User: Which surface of the target, a putative ATP-dependent zinc protease domain-containing protein from Candidatus Woesearchaeota, does this nanobody cover?

Target: MQIFNNFPTLYDKKRADIMKHTVIGLVENVKICRRTYKARIDTGAKRCSIDKTIARKLGLGPIIKTAKVKSVHGESERPVVKTTVTIKNRTFNATFNLADRKEMSYPVLIGRNVLKHGFLIDTMKQ

Starting nanobody: QVQLVESGGGLVQPGRSLRLSCAASGYTFEALYFAWYRQAPGKQRELVASINNVGRTNYADSVKGRFTISRDNGKNTVYLQMNSLKPEDTAVYYCNVDFQSYWGQGTQVTVSS

Modelled complex:
Amino acid sequence: MQIFNNFPTLYDKKRADIMKHTVIGLVENVKICRRTYKARIDTGAKRCSIDKTIARKLGLGPIIKTAKVKSVHGESERPVVKTTVTIKNRTFNATFNLADRKEMSYPVLIGRNVLKHGFLIDTMKQ
Amino acid sequence: QVQLVESGGGLVQPGRSLRLSCAASGYTFEALYFAWYRQAPGKQRELVASINNVGRTNYADSVKGRFTISRDNGKNTVYLQMNSLKPEDTAVYYCNVDFQSYWGQGTQVTVSS
């Protein structure tokens, strides 16, 4: 019996590592509590954020802590909840701060606490 | 707009109990979250306990096992049962709903010998 090539090449390993990552754009549809929302993908944010009115509608909570958040409107303390979020068929149990996002482009923001889990961002995708 | 009336504070000896009440009126069917916060002199306000619209609770580590948050939707009231009180529990206690940014007067709890 002859054993053929039992070592993946370096090229094969690199392709496998790349295929572990999920490519996403600057805006993605995400599911939270079985509902779909458009979300801004934001590498500048440590934590996800969701509009407080939507959090109320979804019954998110309880509040597990408050966290200081720096934004273009200054520093504020925001309540933090934990919930599951699904992006590109991958599901994460993540923390979200609650904020008034009525004047923002999207009701949900996905931050680094989720993006660190094997995402590559293609700025040409929208 | 939800209106909140806090009561039940007072001066007690260590080891004793108090029950704080927060009566809500107005649009309480829209309220998702009630929370108790406290602020001692010279310290930052801290979350003590929280409860969501389906009764799930969270507690600060310093009060777990001693404090219990509950809500009675029929009376539109949220409670904080505080057992085994310690001097470090001395603070003004505030009830908050749905992340409102302003704070009322609160209710003083003083635990001293």

Model: It covers a helix bearing the target's Lys52, Ala55 and Arg56, the following loop through Ile63, and strand residues including Ile64, Thr66, Pro79 and Leu98. Every structure and outcome here is computed, and none rests on a binding measurement. Numbering runs sequentially along each chain and follows no antibody scheme.

User: What does tyrosine in place of the binder's Glu30, in CDR1, do?

Model: Predicted binding is greatly reduced. Glu30 only grazes the target's Arg56, yet the tyrosine variant cannot be placed reliably. Lost charge attraction may contribute, but so slight a contact hardly explains the drop.

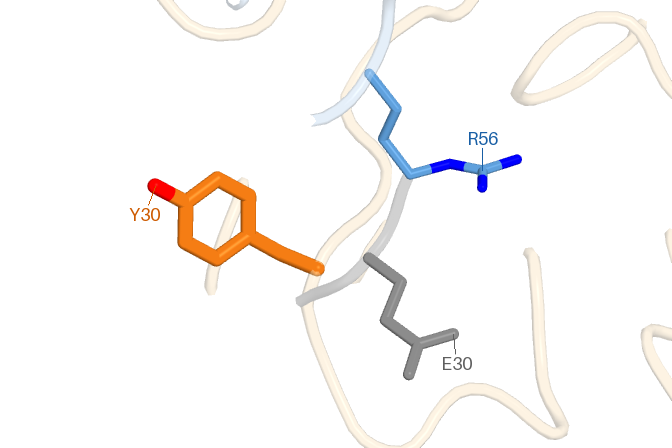
Tyrosine (orange) in place of the binder's Glu30 (gray), overlaid on the earlier pose, with the target's Arg56 (blue). Each close-up shows one of several predicted models, with close polar atoms joined by dashes; the discussion ignores those that don't recur across predictions.

User: And alanine in place of Phe99, in CDR3?

Model: It ranks far lower than the starting design. Phe99 rests against the target's Lys52, Ile63, Pro79 and Leu98, whereas alanine yields no dependable complex. A methyl group is probably too small to cover this largely nonpolar patch.

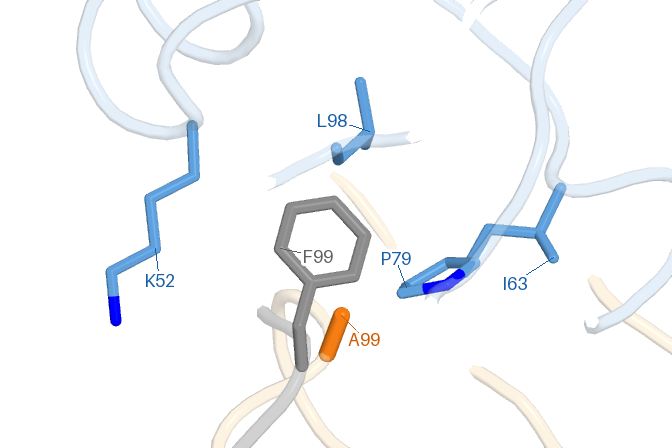
Alanine in place of Phe99, overlaid on the earlier pose, with the target's Lys52, Ile63, Pro79 and Leu98.

User: What about isoleucine in place of that same Phe99?

Model: Predicted affinity is much lower. The ring's contacts give way to an uncertain binding arrangement. Hydrophobicity alone seems insufficient, and isoleucine's branching next to the backbone may fit poorly.

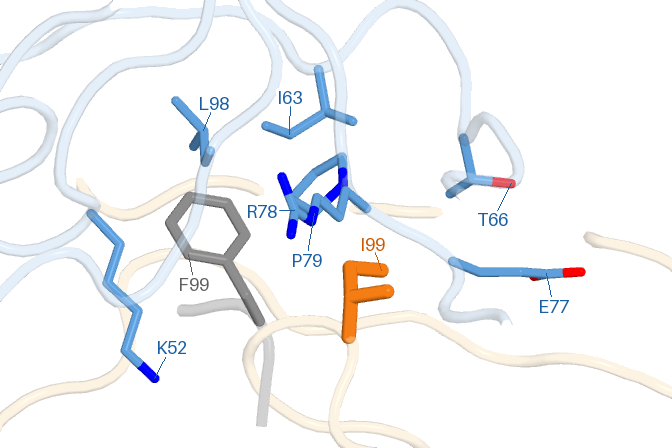
Isoleucine in place of Phe99, with target residues including Lys52, Ile63, Pro79 and Leu98.

User: How does glycine in place of Asp98, in CDR3, fare?

Model: This substitution is expected to reduce affinity sharply. Asp98 forms a salt bridge with the target's Arg56, and with glycine the nanobody has no convincing placement. Glycine removes the charge and may also loosen the loop.

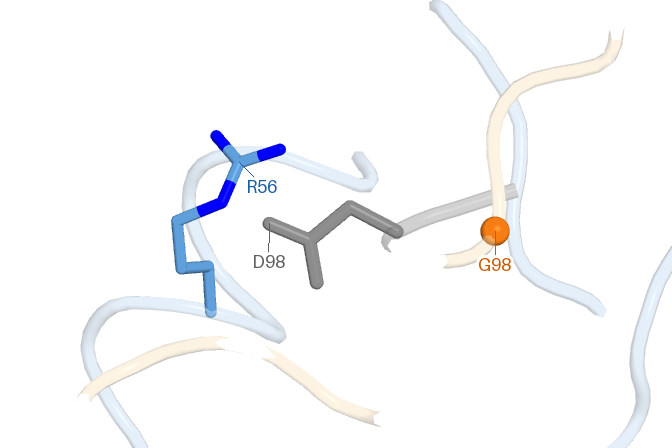
Glycine in place of Asp98, overlaid on the earlier pose, with the target's Arg56.

User: What happens with tryptophan in place of Asn58, in CDR2?

Model: Predicted binding is improved, and this becomes the working design. Asn58 lies against the target's Pro62 and Ile64 and hydrogen-bonds to the backbone of its Ile63. Tryptophan gives up that bond but keeps the packing. Its broad ring plausibly covers those nonpolar side chains well enough to outweigh the loss.

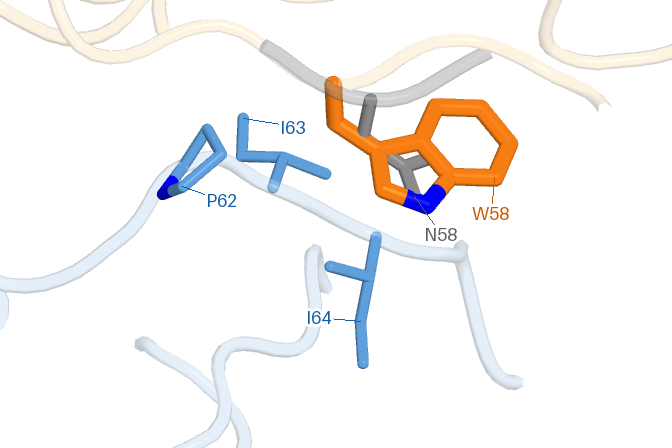
Tryptophan in place of Asn58, with the target's Pro62, Ile63 and Ile64.

User: And tryptophan in place of the binder's Asp98?

Model: The variant ranks lower than the working design. It trades the salt bridge to the target's Arg56 for contact with the target's Lys52 and Leu98. The new packing apparently does not repay the lost charge pairing.

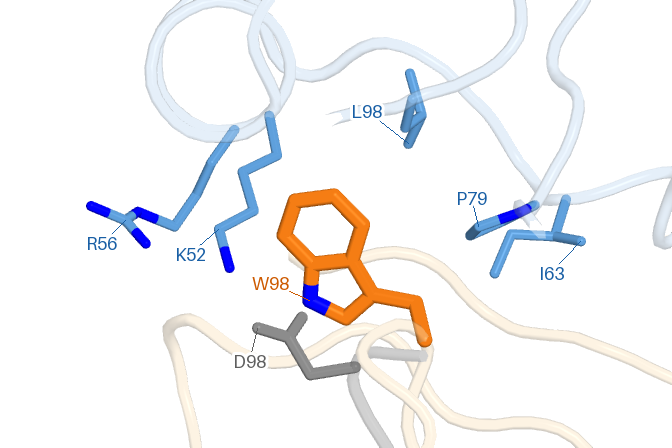
Tryptophan in place of Asp98, with target residues including Lys52, Arg56 and Leu98.

User: What comes of glutamine in place of Asn52, in CDR2?

Model: Predicted binding is strongly reduced. Like asparagine, glutamine hydrogen-bonds to the target backbone at Gly59 and Leu60, and it adds contact with Gly61. However, the binder's neighboring Asn53 loses its hydrogen bond to the backbone of the target's Arg56. The extra methylene may force CDR2 to shift.

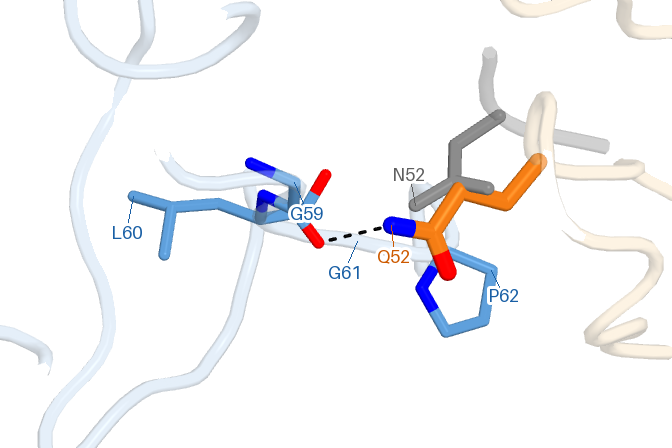
Glutamine in place of Asn52, with the target's Gly59, Leu60, Gly61 and Pro62.

User: How about valine in place of Ser50, also in CDR2?

Model: That round ranks far lower. Ser50 sits against the target's Ile63 and hydrogen-bonds to its backbone, while the valine variant has no trustworthy pose. Valine lacks the hydroxyl and adds bulk where space is probably tight.

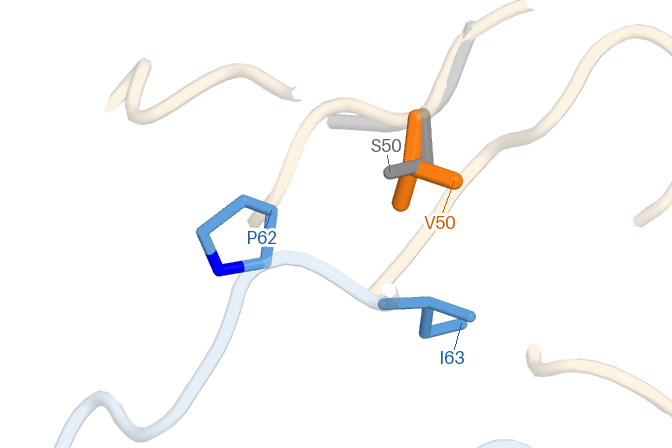
Valine in place of Ser50, overlaid on the earlier pose, with the target's Pro62 and Ile63.

User: What does histidine in place of the binder's Phe99 do?

Model: Predicted affinity is lower. In the working design, Phe99 leans on the target's Pro79. Histidine keeps that contact and adds a hydrogen bond to the backbone of the target's Glu77. That bond may not cover the cost of stripping water from a more polar ring.

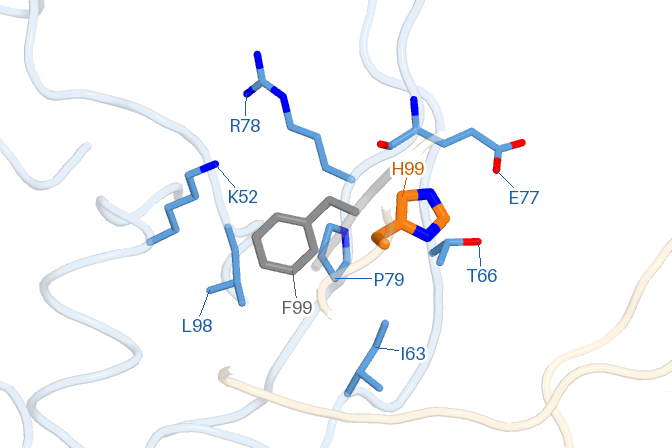
Histidine in place of Phe99, with target residues including Glu77 and Pro79.

User: And arginine in place of Tyr33, in CDR1?

Model: It is expected to reduce affinity greatly. Tyr33 hydrogen-bonds to the target backbone at Ala55 and Leu60 while nestling against the target's Arg56 and Ile63. With arginine, no reliable complex emerges. A flexible cation probably cannot replace the ring and its hydroxyl, and the target's Arg56 may repel it.

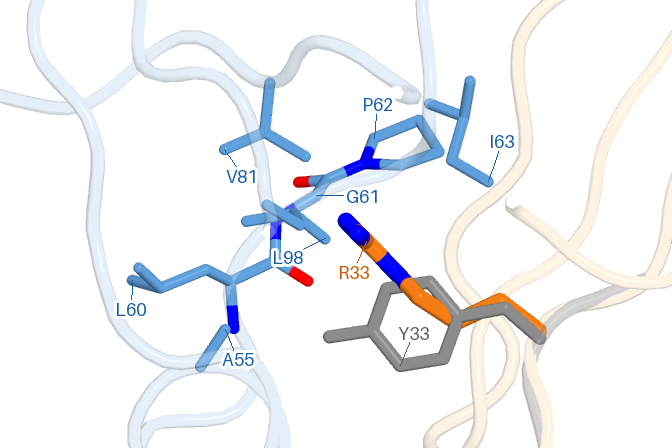
Arginine in place of Tyr33, overlaid on the earlier pose, with target residues including Ala55, Leu60 and Ile63.

User: What about leucine in place of the binder's Phe99?

Model: Predicted affinity is higher, so Leu99 joins Trp58 in the working design. Where phenylalanine touches the target's Pro79, leucine also reaches Thr66, Glu77 and Arg78. It is nonpolar and branches farther from the backbone than isoleucine, which may let it settle against these strands. The isoleucine variant lacks Trp58, though, so that comparison is imperfect.

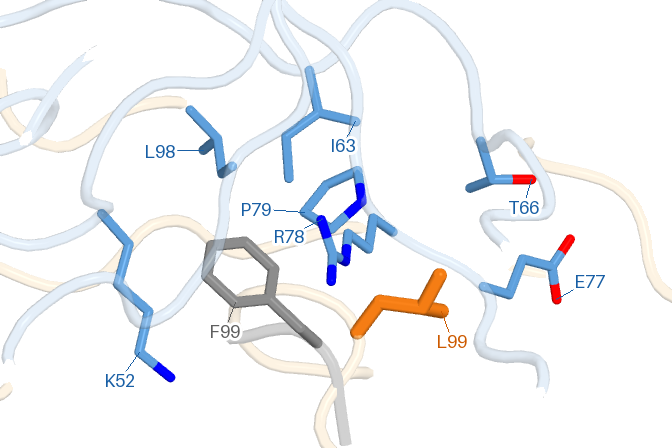
Leucine in place of Phe99, with target residues including Thr66, Glu77, Arg78 and Pro79.

User: How does methionine in place of the binder's Asn52 fare?

Model: It ranks much lower. Methionine lies along the target's Gly59, Gly61 and Pro62 but loses asparagine's hydrogen bonds to the Gly59 and Leu60 backbone. The binder's Tyr33 and Asn53 also lose their bonds to the target's Ala55 and Arg56, respectively, and new contacts from the binder's Glu30, Leu32 and Leu99 do not compensate. As with glutamine, a longer side chain seems to disturb its neighbors.

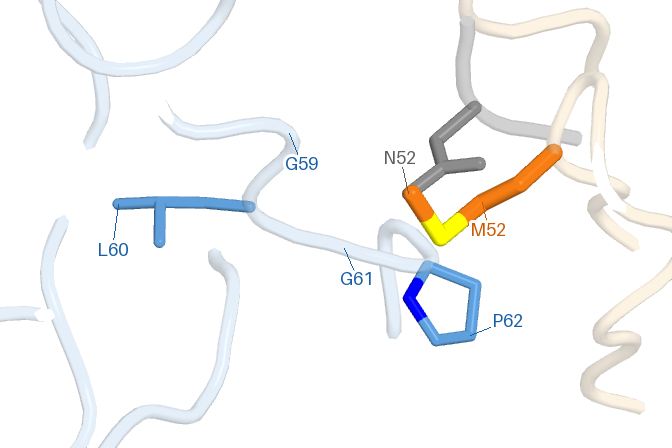
Methionine in place of Asn52, with the target's Gly59, Leu60, Gly61 and Pro62.

User: And glutamate in place of the binder's Asp98?

Model: This substitution is expected to enhance affinity, and the working design takes it on. The salt bridge to the target's Arg56 persists, while the binder's Asn52 stops touching the target's Gly61. Extra reach may give the charge pair better geometry, but the contacts alone do not explain the gain.

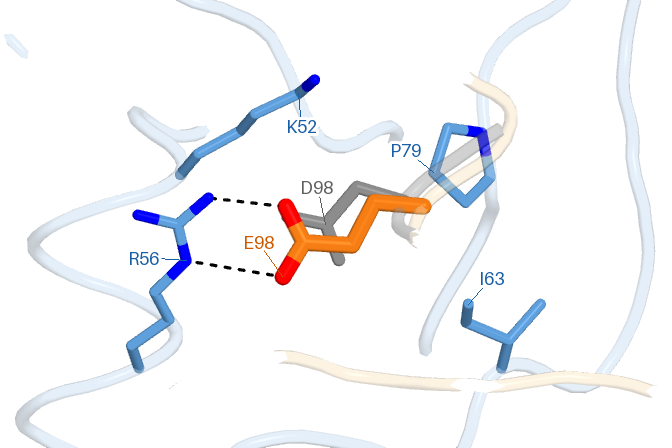
Glutamate in place of Asp98, with the target's Lys52, Arg56, Ile63 and Pro79.

User: What happens with asparagine in place of the binder's Trp58, restoring the starting residue?

Model: Predicted binding is greatly reduced, so Trp58 stays. Asparagine still meets the target's Pro62 and Ile64, but the binder's framework Leu47 loses contact with the target's Lys65. This supports the idea that the large ring covers the patch better, and it may also help seat the framework.

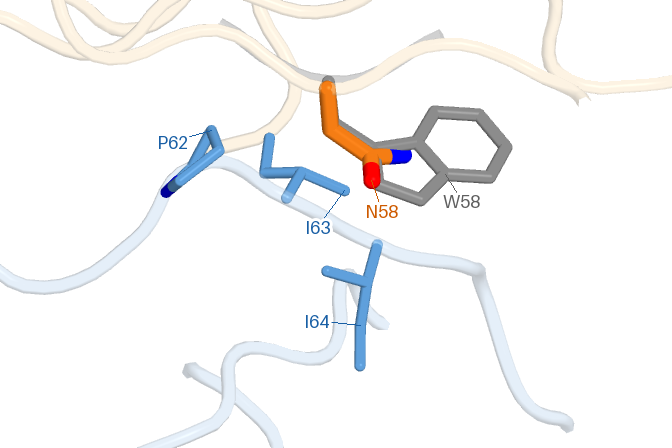
Asparagine in place of Trp58, with the target's Pro62, Ile63 and Ile64.

User: How about glutamate in place of the binder's Leu99?

Model: Predicted affinity is far lower. Glutamate gains a salt bridge with the target's Lys52 but abandons leucine's packing against Thr66, Glu77, Arg78 and Pro79. The binder's Leu47 also parts from the target's Lys65. Nonpolar coverage appears to be worth more here than a charge pair.

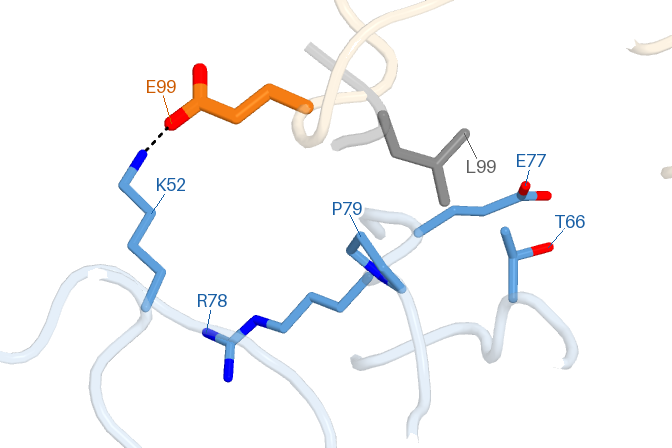
Glutamate in place of Leu99, with the target's Lys52, Thr66, Glu77, Arg78 and Pro79.

User: What does phenylalanine in place of Thr57, in CDR2, do?

Model: Predicted binding is essentially unchanged, and the working design keeps threonine. Either residue only brushes the target's Pro62, so the ring probably finds little to cover.

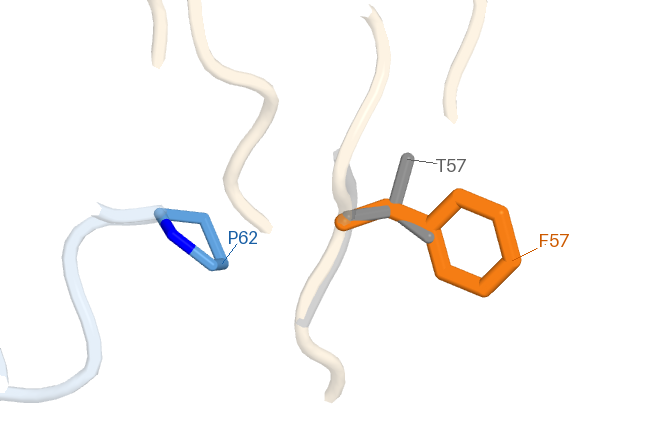
Phenylalanine in place of Thr57, with the target's Pro62.

User: And asparagine in place of the binder's Ser50?

Model: This round ranks far lower. Serine's packing and backbone hydrogen bond at the target's Ile63 give way to an ill-defined complex. Since polar asparagine and nonpolar valine both fare badly, size is the likely constraint.

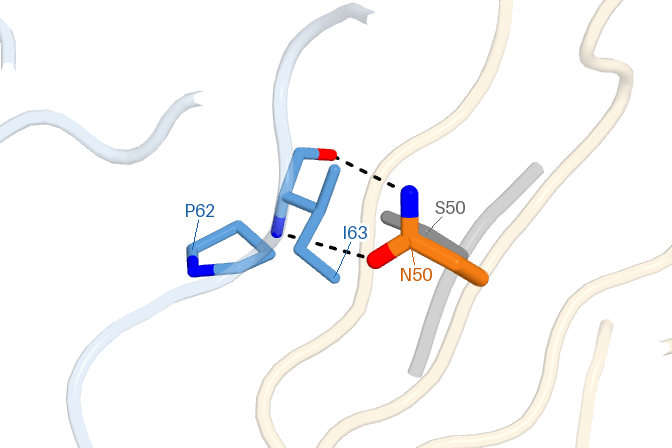
Asparagine in place of Ser50, with the target's Pro62 and Ile63.

User: Which design ranks highest overall?

Model: The one with tryptophan in place of Asn58, glutamate in place of Asp98 and leucine in place of Phe99. It ranks far higher than the start, and its interface is predicted with confidence.

Final nanobody: QVQLVESGGGLVQPGRSLRLSCAASGYTFEALYFAWYRQAPGKQRELVASINNVGRTWYADSVKGRFTISRDNGKNTVYLQMNSLKPEDTAVYYCNVELQSYWGQGTQVTVSS

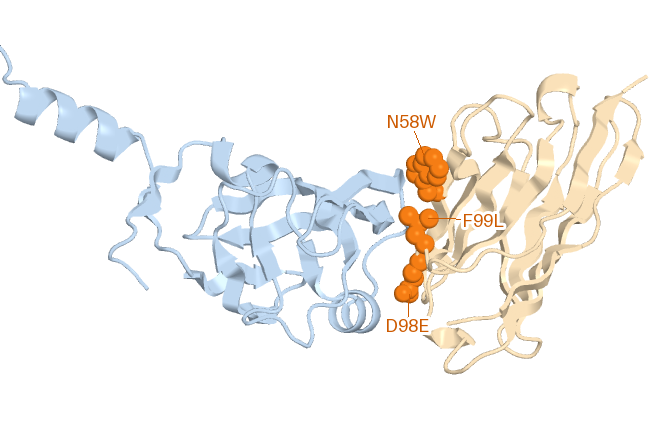
The whole final complex, with the target pale blue, the binder pale orange, and the binder's Trp58, Glu98 and Leu99 side chains as orange spheres.

User: What does this target want from a binder?

Model: The predictions favor precisely sized hydrogen-bonding groups along the target backbone from Ala55 to Ile63, supplied by the binder's Tyr33, Ser50, Asn52 and Asn53. Around these, they favor a large aromatic at binder position 58 over the target's Pro62 and Ile64, an acid at 98, preferably glutamate, for the target's Arg56, and leucine at 99 against the target's Thr66 and Glu77 to Pro79. The binder's Tyr37, Leu47 and Arg56 also make contact, though no round varies them or Asn53.

On the binder, the predictions argue against larger side chains at 50 or 52, tyrosine at 30, arginine at 33, losing the acid at 98, and tiny, beta-branched or polar residues at 99. A new hydrogen bond or salt bridge is not by itself expected to enhance affinity, especially when it displaces good packing.